# Antibody Fv variants against the HslVU peptidase subunit

The target was the peptidase subunit of the ATP-dependent protease HslVU (ClpYQ) from Pseudomonadota.

Target sequence: MTVIAWDGRTLAADKRSINSGLARTVTKIYRVGDSVVAIAGNLDQGLLMVEWVRNGCNPETFPGSQRDKDDWATVVVADANGVRSYERTPYPIAVEDKFWAAGSGRDFALAAMHLGKSAIEAVQVACVFQSDCGNGCDSYEI

Starting heavy (HC) and light (LC) chains, each numbered sequentially: VH: QVQLVQSGAEVKKPGASVKVSCKAFGYTFTYHAIHWVRQAPGQGLEWVGWIRPGNGRTRYAQKFQGRVTMTRDTSISTAYMELSRLRSDDTAVYYCARPPNPFINTLDSWGQGTMVTVSS VL: DIQMTQSPSSVSASVGDRVTIACQASQYVDNFVNWYQQRPGKAPQLLIYAAGNLASGVPSRFSGSGSGTDFTLTINSLQPEDFATYYCQQYDDLPRTFGGGTKLEIK

Backbone model:
Amino acid sequence: MTVIAWDGRTLAADKRSINSGLARTVTKIYRVGDSVVAIAGNLDQGLLMVEWVRNGCNPETFPGSQRDKDDWATVVVADANGVRSYERTPYPIAVEDKFWAAGSGRDFALAAMHLGKSAIEAVQVACVFQSDCGNGCDSYEI
Amino acid sequence: QVQLVQSGAEVKKPGASVKVSCKAFGYTFTYHAIHWVRQAPGQGLEWVGWIRPGNGRTRYAQKFQGRVTMTRDTSISTAYMELSRLRSDDTAVYYCARPPNPFINTLDSWGQGTMVTVSS
Amino acid sequence: DIQMTQSPSSVSASVGDRVTIACQASQYVDNFVNWYQQRPGKAPQLLIYAAGNLASGVPSRFSGSGSGTDFTLTINSLQPEDFATYYCQQYDDLPRTFGGGTKLEIK
Repeated sequence: MTVIAWDGRTLAADKRSINSGLARTVTKIYRVGDSVVAIAGNLDQGLLMVEWVRNGCNPETFPGSQRDKDDWATVVVADANGVRSYERTPYPIAVEDKFWAAGSGRDFALAAMHLGKSAIEAVQVACVFQSDCGNGCDSYEI
Repeated sequence: QVQLVQSGAEVKKPGASVKVSCKAFGYTFTYHAIHWVRQAPGQGLEWVGWIRPGNGRTRYAQKFQGRVTMTRDTSISTAYMELSRLRSDDTAVYYCARPPNPFINTLDSWGQGTMVTVSS
Repeated sequence: DIQMTQSPSSVSASVGDRVTIACQASQYVDNFVNWYQQRPGKAPQLLIYAAGNLASGVPSRFSGSGSGTDFTLTINSLQPEDFATYYCQQYDDLPRTFGGGTKLEIK
């Protein structure tokens, strides 16, 4: 469970992972050259997708989700070309909105940014109210 | 199909400013950054910065910070680079270039270059 | 800034030869290195991205390898059109920086 927020300048994410009822602090946001990449959903699958982005986003090498499970990730890429998300296919959905959010905390983050808060502030708001978001915030400016 | 067409050569005196244009064809202008790269005569390539045309956000190499301004006009699909307080060592060919999607970390389309000569 | 050091600065070779060009980064850059070819009077053209991937339309005689700090471009069986200047370029951090170039000349 995750909150990712984008305010047009900064991509931010929370740091909470819950496994078997145990909360841990993890990294969900990474630099890949000039790109910033954040993971929502299944972290194991998301890390495979981050490595796929590192190797050039070749559709032929896209790491598919697990066949028999709903264990998939949303991977958000922000850079000079804008913001886009990858889910189950190697083909991204381009985000044209001025600000945007993903993950379980997204409604709180969207409301905060609608009222003029930054991506970092939006993640912090989501971490107050969404029980599966928290443990801090990492961010990168584009 | 993708094409970047730059303005013509410029001759300037030290202390002046130059504004180079880069008109984009064959793609949605706001979906791709425009990078600027320069090359002094007989020298290698030097990255100046980029602009994101959709929102006008920029990043500049530190050595140009304070002297370079990158802008765009989305209505005519054109990016601009203005360099002020010109010095003789700013004499170079200035290229605009575009990264592709989805892998944005290359420059796969380049303009023809604009020669800027700074001399007294 | 990350410095990219290319060697050699020039190479004299014949059609059919194999040429290897080296590039060293001043710090760890993962595989975040591109290679460009520049013919005289022309803009650079992308050859290799992410250290080892051929760009669209690039002949298979070009290959790239390396990660971390040490990178190579190899041209197998040189053709007349391959005589140009070659640049490595890192994109791990801003500013993006290029190597000084390697000029490949006909022998």

All structures and binding effects were computed rather than measured.

## Variant 1

The binder bearing HC p.Pro102Tyr + p.Phe103Gly was predicted to bind far better than the starting template and replaced it. In CDR-H3, Tyr102 packed against target Arg84 and Pro92, whereas proline had touched Cys57 and bonded to Arg84 through its backbone. Gly103 largely gave up packing against target Gly56 and Cys57. HC Arg52 gained hydrogen bonds to the target backbone, suggesting a better overall fit, though neither mutation could be credited alone.

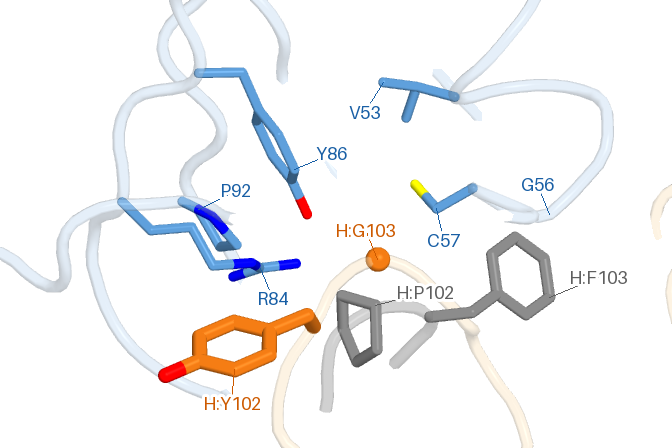
HC p.Pro102Tyr + p.Phe103Gly (old side chains gray, new orange) with target Gly56, Cys57, Arg84 and Pro92 (blue). Each close-up shows one of several predicted models, with close polar atoms joined by dashes; the text follows the consensus of the predictions, so the two can differ.

## Variant 2

HC p.Asn55His + p.Ile104Leu gave a far weaker predicted binder than the template. In CDR-H2, His55 lost asparagine's hydrogen bond to the target Gly8 backbone, while CDR-H3 position 104 shifted from target Gly56 to Cys57. HC Arg52 also lost its contacts with target Trp6, Gly8 and Asp79, so a disturbed CDR-H2 may have been responsible.

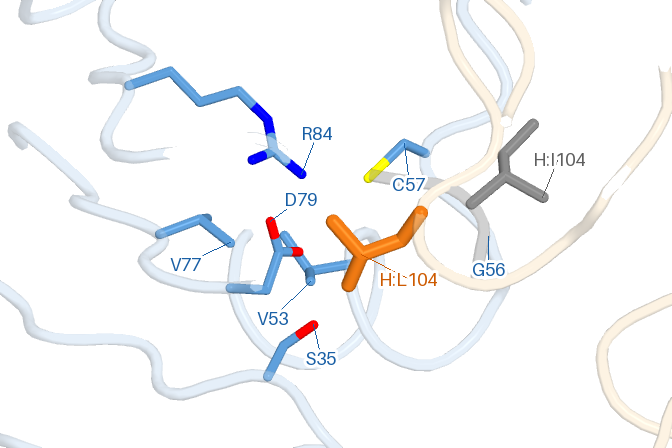
HC p.Ile104Leu with target Val53, Gly56 and Cys57.

## Variant 3

When HC p.Arg57Ile + p.Tyr102Asn were made, modelled binding was worse than the template's. In CDR-H2, Ile57 still touched target Arg9 but could not donate arginine's hydrogen bond to the Ile142 backbone. The smaller HC Asn102 traded packing against target Arg84 and Pro92 for a backbone hydrogen bond to Tyr86. Either loss could have mattered.

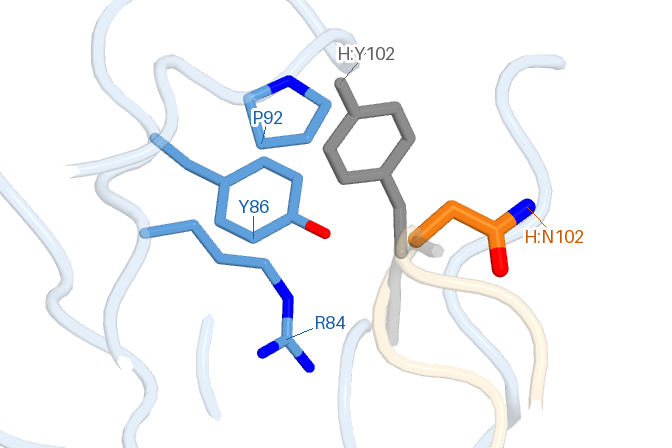
HC p.Tyr102Asn with target Arg84, Tyr86 and Pro92.

## Variant 4

Introducing HC p.Arg57Ile alone produced looser predicted binding than the template. It removed a positive charge beside target Arg9, but also the bond to the target Ile142 backbone. Although HC Arg59 took over that bond, HC Arg52 lost contact with target Trp6 and Asp79. The surrounding network apparently outweighed any relief of repulsion.

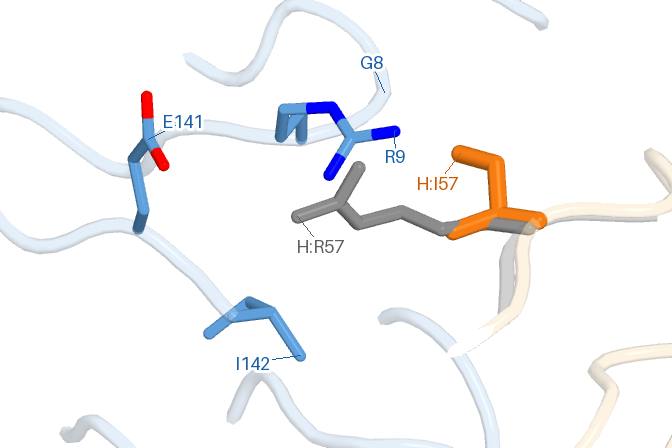
HC p.Arg57Ile with target Arg9 and Ile142.

## Variant 5

Under HC p.Gly54Ser + p.Asn101Phe, the computed interaction was favoured over the template's, and both mutations were carried forward. CDR-H2 position 54 made no persistent contact before or after. In CDR-H3, Asn101 had only grazed the target, whereas Phe101 packed against target Arg84, Pro92 and Ala94 and bonded to Arg84 through its backbone. This made Phe101 the likelier contributor, although it was not tested alone.

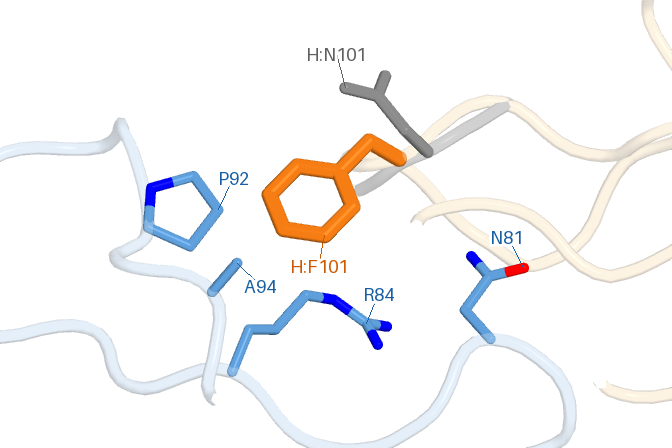
HC p.Asn101Phe with target Arg84, Pro92 and Ala94.

## Variant 6

HC p.Ile104Gly + LC p.Asp92Leu amounted to a predicted neutral change, and the template was kept. HC Ile104 had no stable contact to lose in this template, and glycine only brushed the target. In CDR-L3, position 92 bonded to target Arg31 through its backbone, which leucine could do as well as aspartate.

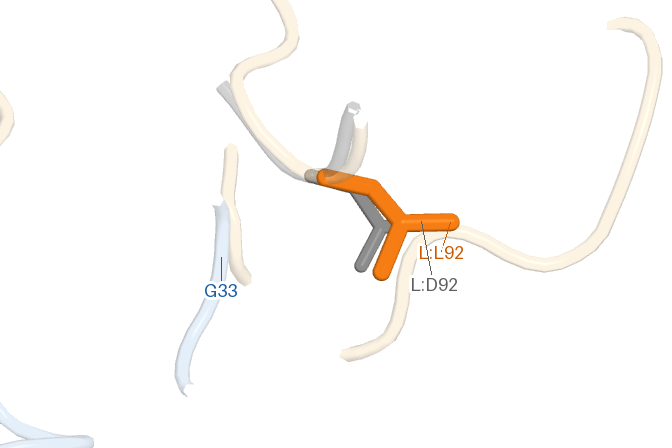
LC p.Asp92Leu with target Gly33.

## Variant 7

The binder bearing HC p.Asn105Thr + LC p.Asp93Glu was expected to bind about as well as the template, which was retained. CDR-H3 position 105 stayed in marginal contact with target Asp34 and Ser35. LC Glu93 lost the salt bridge to target Arg31, but neighbouring LC Asp92 formed one, plausibly compensating.

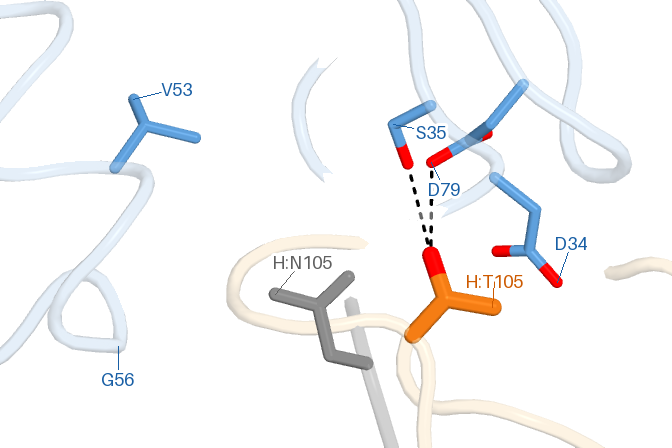
HC p.Asn105Thr with target Asp34, Ser35 and Asp79.

## Variant 8

LC p.Arg96Asn gave predicted binding comparable to the template's and was not adopted. The CDR-L3 salt bridge to target Asp34 became a hydrogen bond. HC Asn105 gained packing against that aspartate, and the HC Gly103 backbone bonded to target Arg84. With these additions, a neutral polar partner seemed sufficient.

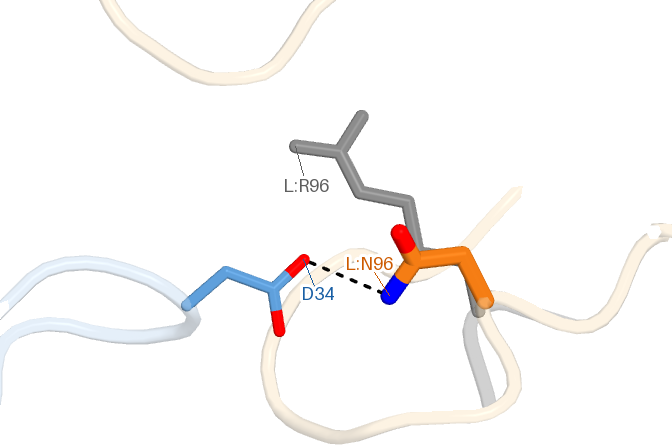
LC p.Arg96Asn with target Asp34.

## Variant 9

With HC p.Arg52Tyr + LC p.Ala50Tyr, the Fv was predicted to bind far worse than the template. HC Arg52 had bonded to the backbone of target Gly8, Asp79 and Ala80. Tyrosine, lacking arginine's multiple donors, kept only some packing. In CDR-L2, Tyr50 added contact with target Arg54, while LC Tyr49 lost target Gly56. The missing hydrogen bonds were a plausible cause, though the mutations were not separated.

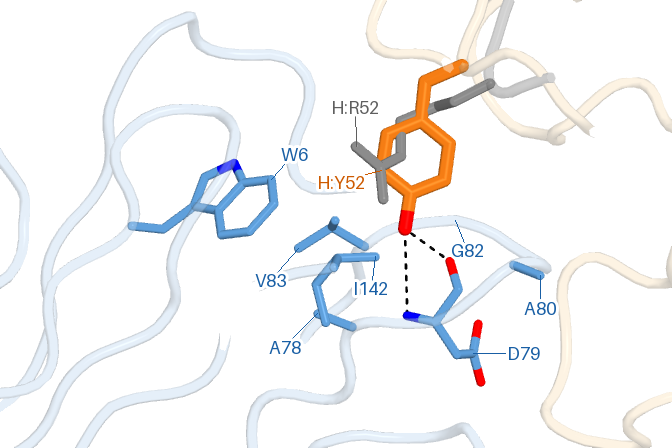
HC p.Arg52Tyr with target Trp6, Asp79, Ala80 and Gly82.

## Variant 10

Introducing HC p.Ala33Gln + LC p.Tyr49Thr led to far looser computed binding than the template. In CDR-H1, Ala33 had rested against target Ala80 and bonded through its backbone to Asn81, while LC framework Tyr49 had covered target Gly56. The variant could not be placed reliably on the target, so crowding by glutamine and lost aromatic packing remained conjectures.

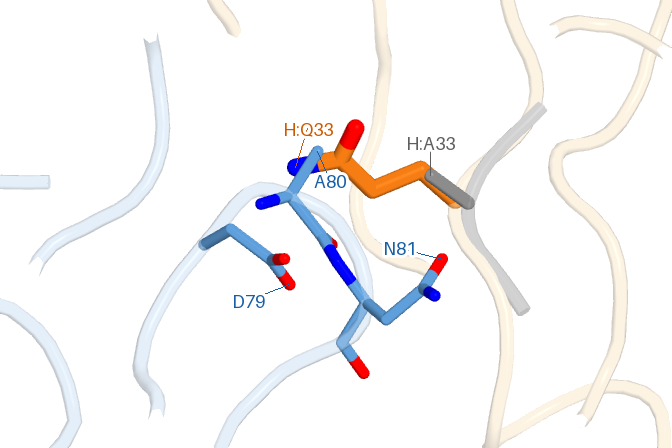
HC p.Ala33Gln, superimposed on the template's pose, with target Asp79, Ala80 and Asn81.

## Variant 11

Under HC p.Trp50Arg, the modelled interaction was strongly disfavoured relative to the template. This CDR-H2 tryptophan had spanned target Ala80 and Ile142, but arginine reached only Ala80. HC Arg52 also lost its hydrogen bonds to the target backbone. A flexible, charged side chain probably suited this nonpolar patch less well than a broad ring.

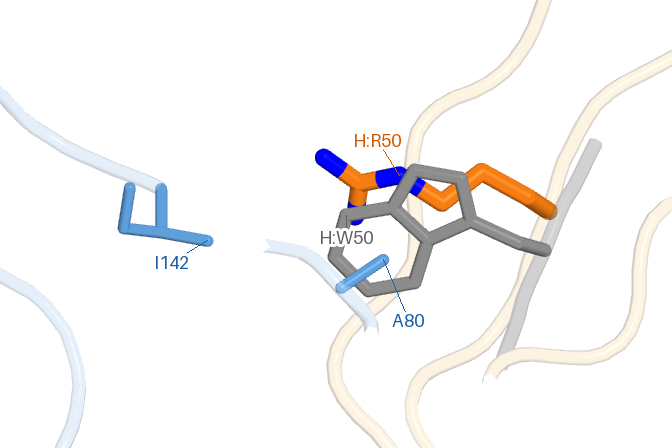
HC p.Trp50Arg with target Ala80 and Ile142.

## Variant 12

HC p.His35Ile was a large predicted setback from the template. The CDR-H1 histidine had only skimmed target Ala80, and isoleucine made no lasting contact. The contacts did not explain so large an effect.

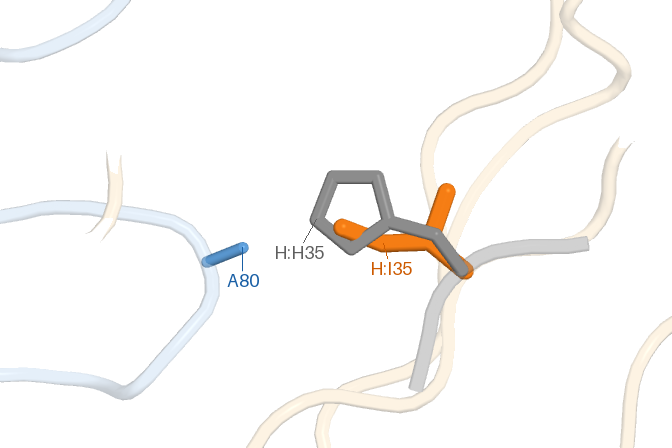
HC p.His35Ile with target Ala80.

## Variant 13

The binder bearing HC p.Phe101Met + LC p.Asp92Glu was predicted to hold the target about as well as the template, which was kept. HC Met101 preserved the backbone bond to target Arg84 but lost the ring's packing, while the longer LC Glu92 added a salt bridge to target Arg31. Either the changes offset each other or the ring was dispensable.

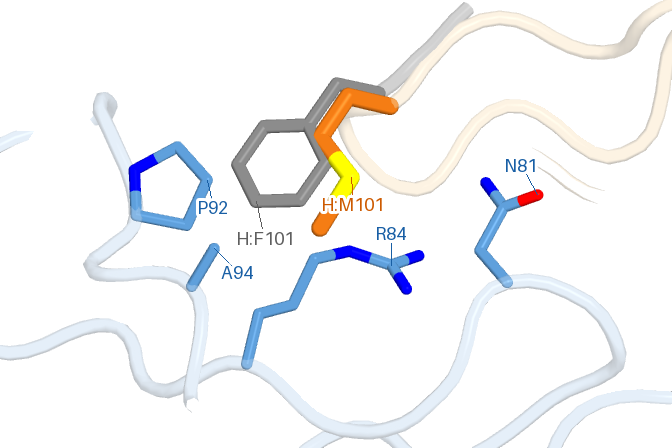
HC p.Phe101Met with target Arg84, Pro92 and Ala94.

## Variant 14

HC p.Trp50Met + p.Ile104Tyr yielded a much weaker modelled binder than the template. HC Met50 touched target Ala80 and Asn81 but not Ile142, and HC Tyr104 gained packing against target Cys57. Other contacts rearranged, with HC Ala33 losing its bond to target Asn81. Hydrophobicity alone may not have sufficed at HC position 50, although the added tyrosine could also have shifted the fit.

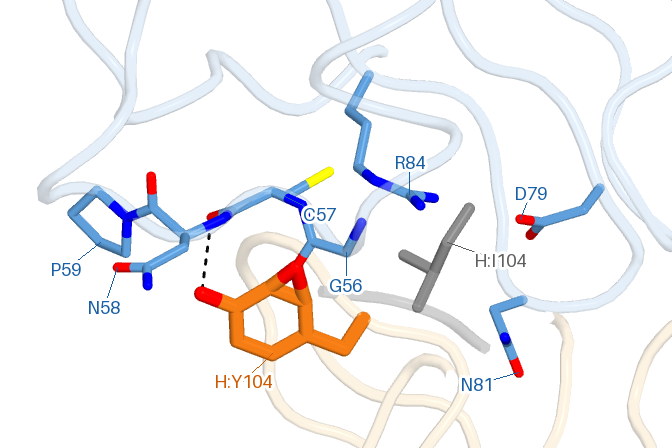
HC p.Ile104Tyr with target Gly56, Cys57 and Asn58.

## Variant 15

When HC p.Pro99Gln was made, the Fv was predicted to bind better than the template and succeeded it. The CDR-H3 proline had scarcely reached target Asn81. Glutamine packed against that residue, bonded to it through the backbone and hydrogen-bonded to target Asp79. HC Arg52, Phe101 and Gly103 also gained contacts. Glutamine's hydrogen-bond donors, absent from proline, probably suited this polar loop.

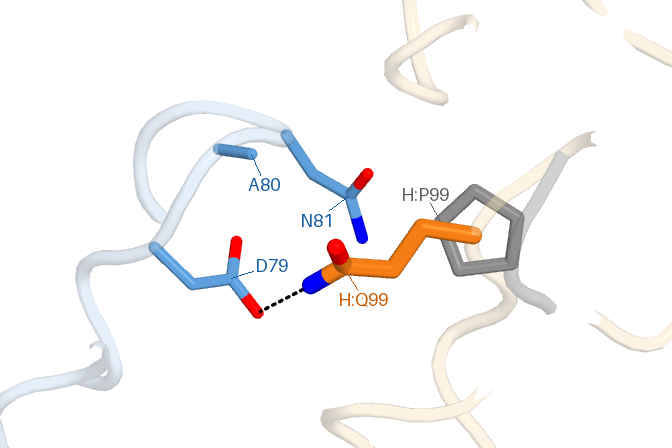
HC p.Pro99Gln with target Asp79, Ala80 and Asn81.

## Variant 16

Introducing HC p.Arg52Ile left predicted binding far looser than the new template's. Arginine had packed against target Trp6, Asn81 and Gly82 and bonded to the backbone of Gly8, Asp79, Ala80 and Ile142. The short, nonpolar isoleucine merely packed against Ala80, and HC Gln99 lost its bond to target Asp79. This single mutation implicated arginine's reach and donors in anchoring the interface.

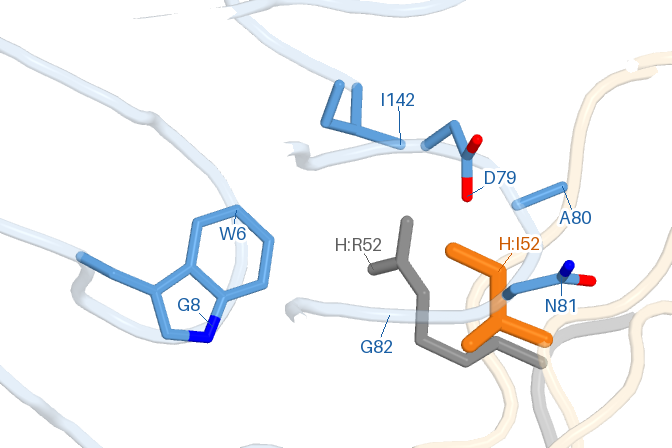
HC p.Arg52Ile with target Trp6, Gly8, Asp79, Ala80 and Ile142.

## Variant 17

Under LC p.Asn31Arg, the computed interaction was essentially unaffected, and the template stood. The CDR-L1 asparagine had lightly touched target Arg54 and Asn55. Arginine formed a salt bridge to target Glu51 and a hydrogen bond to Asn55, but lay against the like-charged Arg54, which lost its salt bridge to LC Asp30. Gains and losses apparently cancelled.

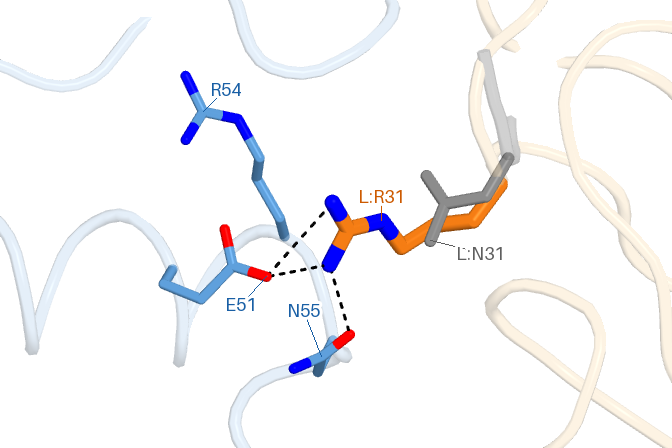
LC p.Asn31Arg with target Glu51, Arg54 and Asn55.

## Final design and target preferences

Variant 15 was the best overall and was predicted to bind far better than the start. It carried HC p.Gly54Ser + p.Pro99Gln + p.Asn101Phe + p.Pro102Tyr + p.Phe103Gly, with the LC unchanged.

Final sequences: VH: QVQLVQSGAEVKKPGASVKVSCKAFGYTFTYHAIHWVRQAPGQGLEWVGWIRPSNGRTRYAQKFQGRVTMTRDTSISTAYMELSRLRSDDTAVYYCARQPFYGINTLDSWGQGTMVTVSS VL: DIQMTQSPSSVSASVGDRVTIACQASQYVDNFVNWYQQRPGKAPQLLIYAAGNLASGVPSRFSGSGSGTDFTLTINSLQPEDFATYYCQQYDDLPRTFGGGTKLEIK

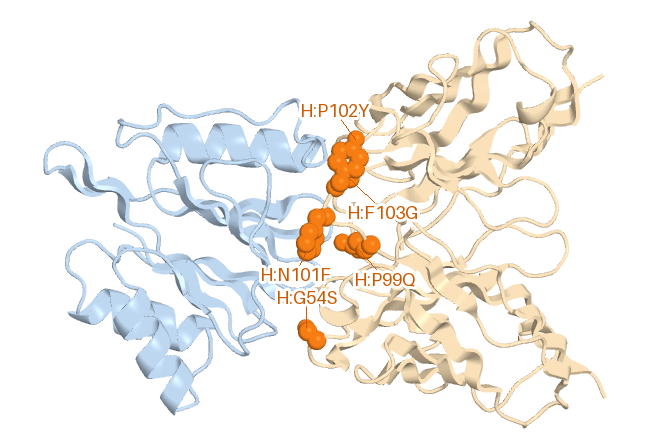
The final complex, with the target pale blue, the binder pale orange and side chains differing from the start as orange spheres.

The predictions favoured a binder centred on the target's Asp79–Gly82 loop. The preferred HC residues were Arg52 for backbone hydrogen bonding, a broad aromatic Trp50 over target Ala80 and Ile142, and a polar Gln99 beside target Asp79 and Asn81. HC Arg57 was preferred to isoleucine despite a nearby like charge, as was HC His35, for unclear reasons. Paired mutations gave less direct support for a small Ala33, a polar Asn55, a nonpolar residue at 101 and Tyr102 with Gly103, all in the HC.

The LC contacts with target Arg31, Asp34 and Arg54 were more tolerant, and variants adding salt bridges there brought no predicted gain. Above all, the predictions favoured keeping HC His35, Trp50 and Arg52, and avoiding mutations that pulled Arg52 away from the target backbone.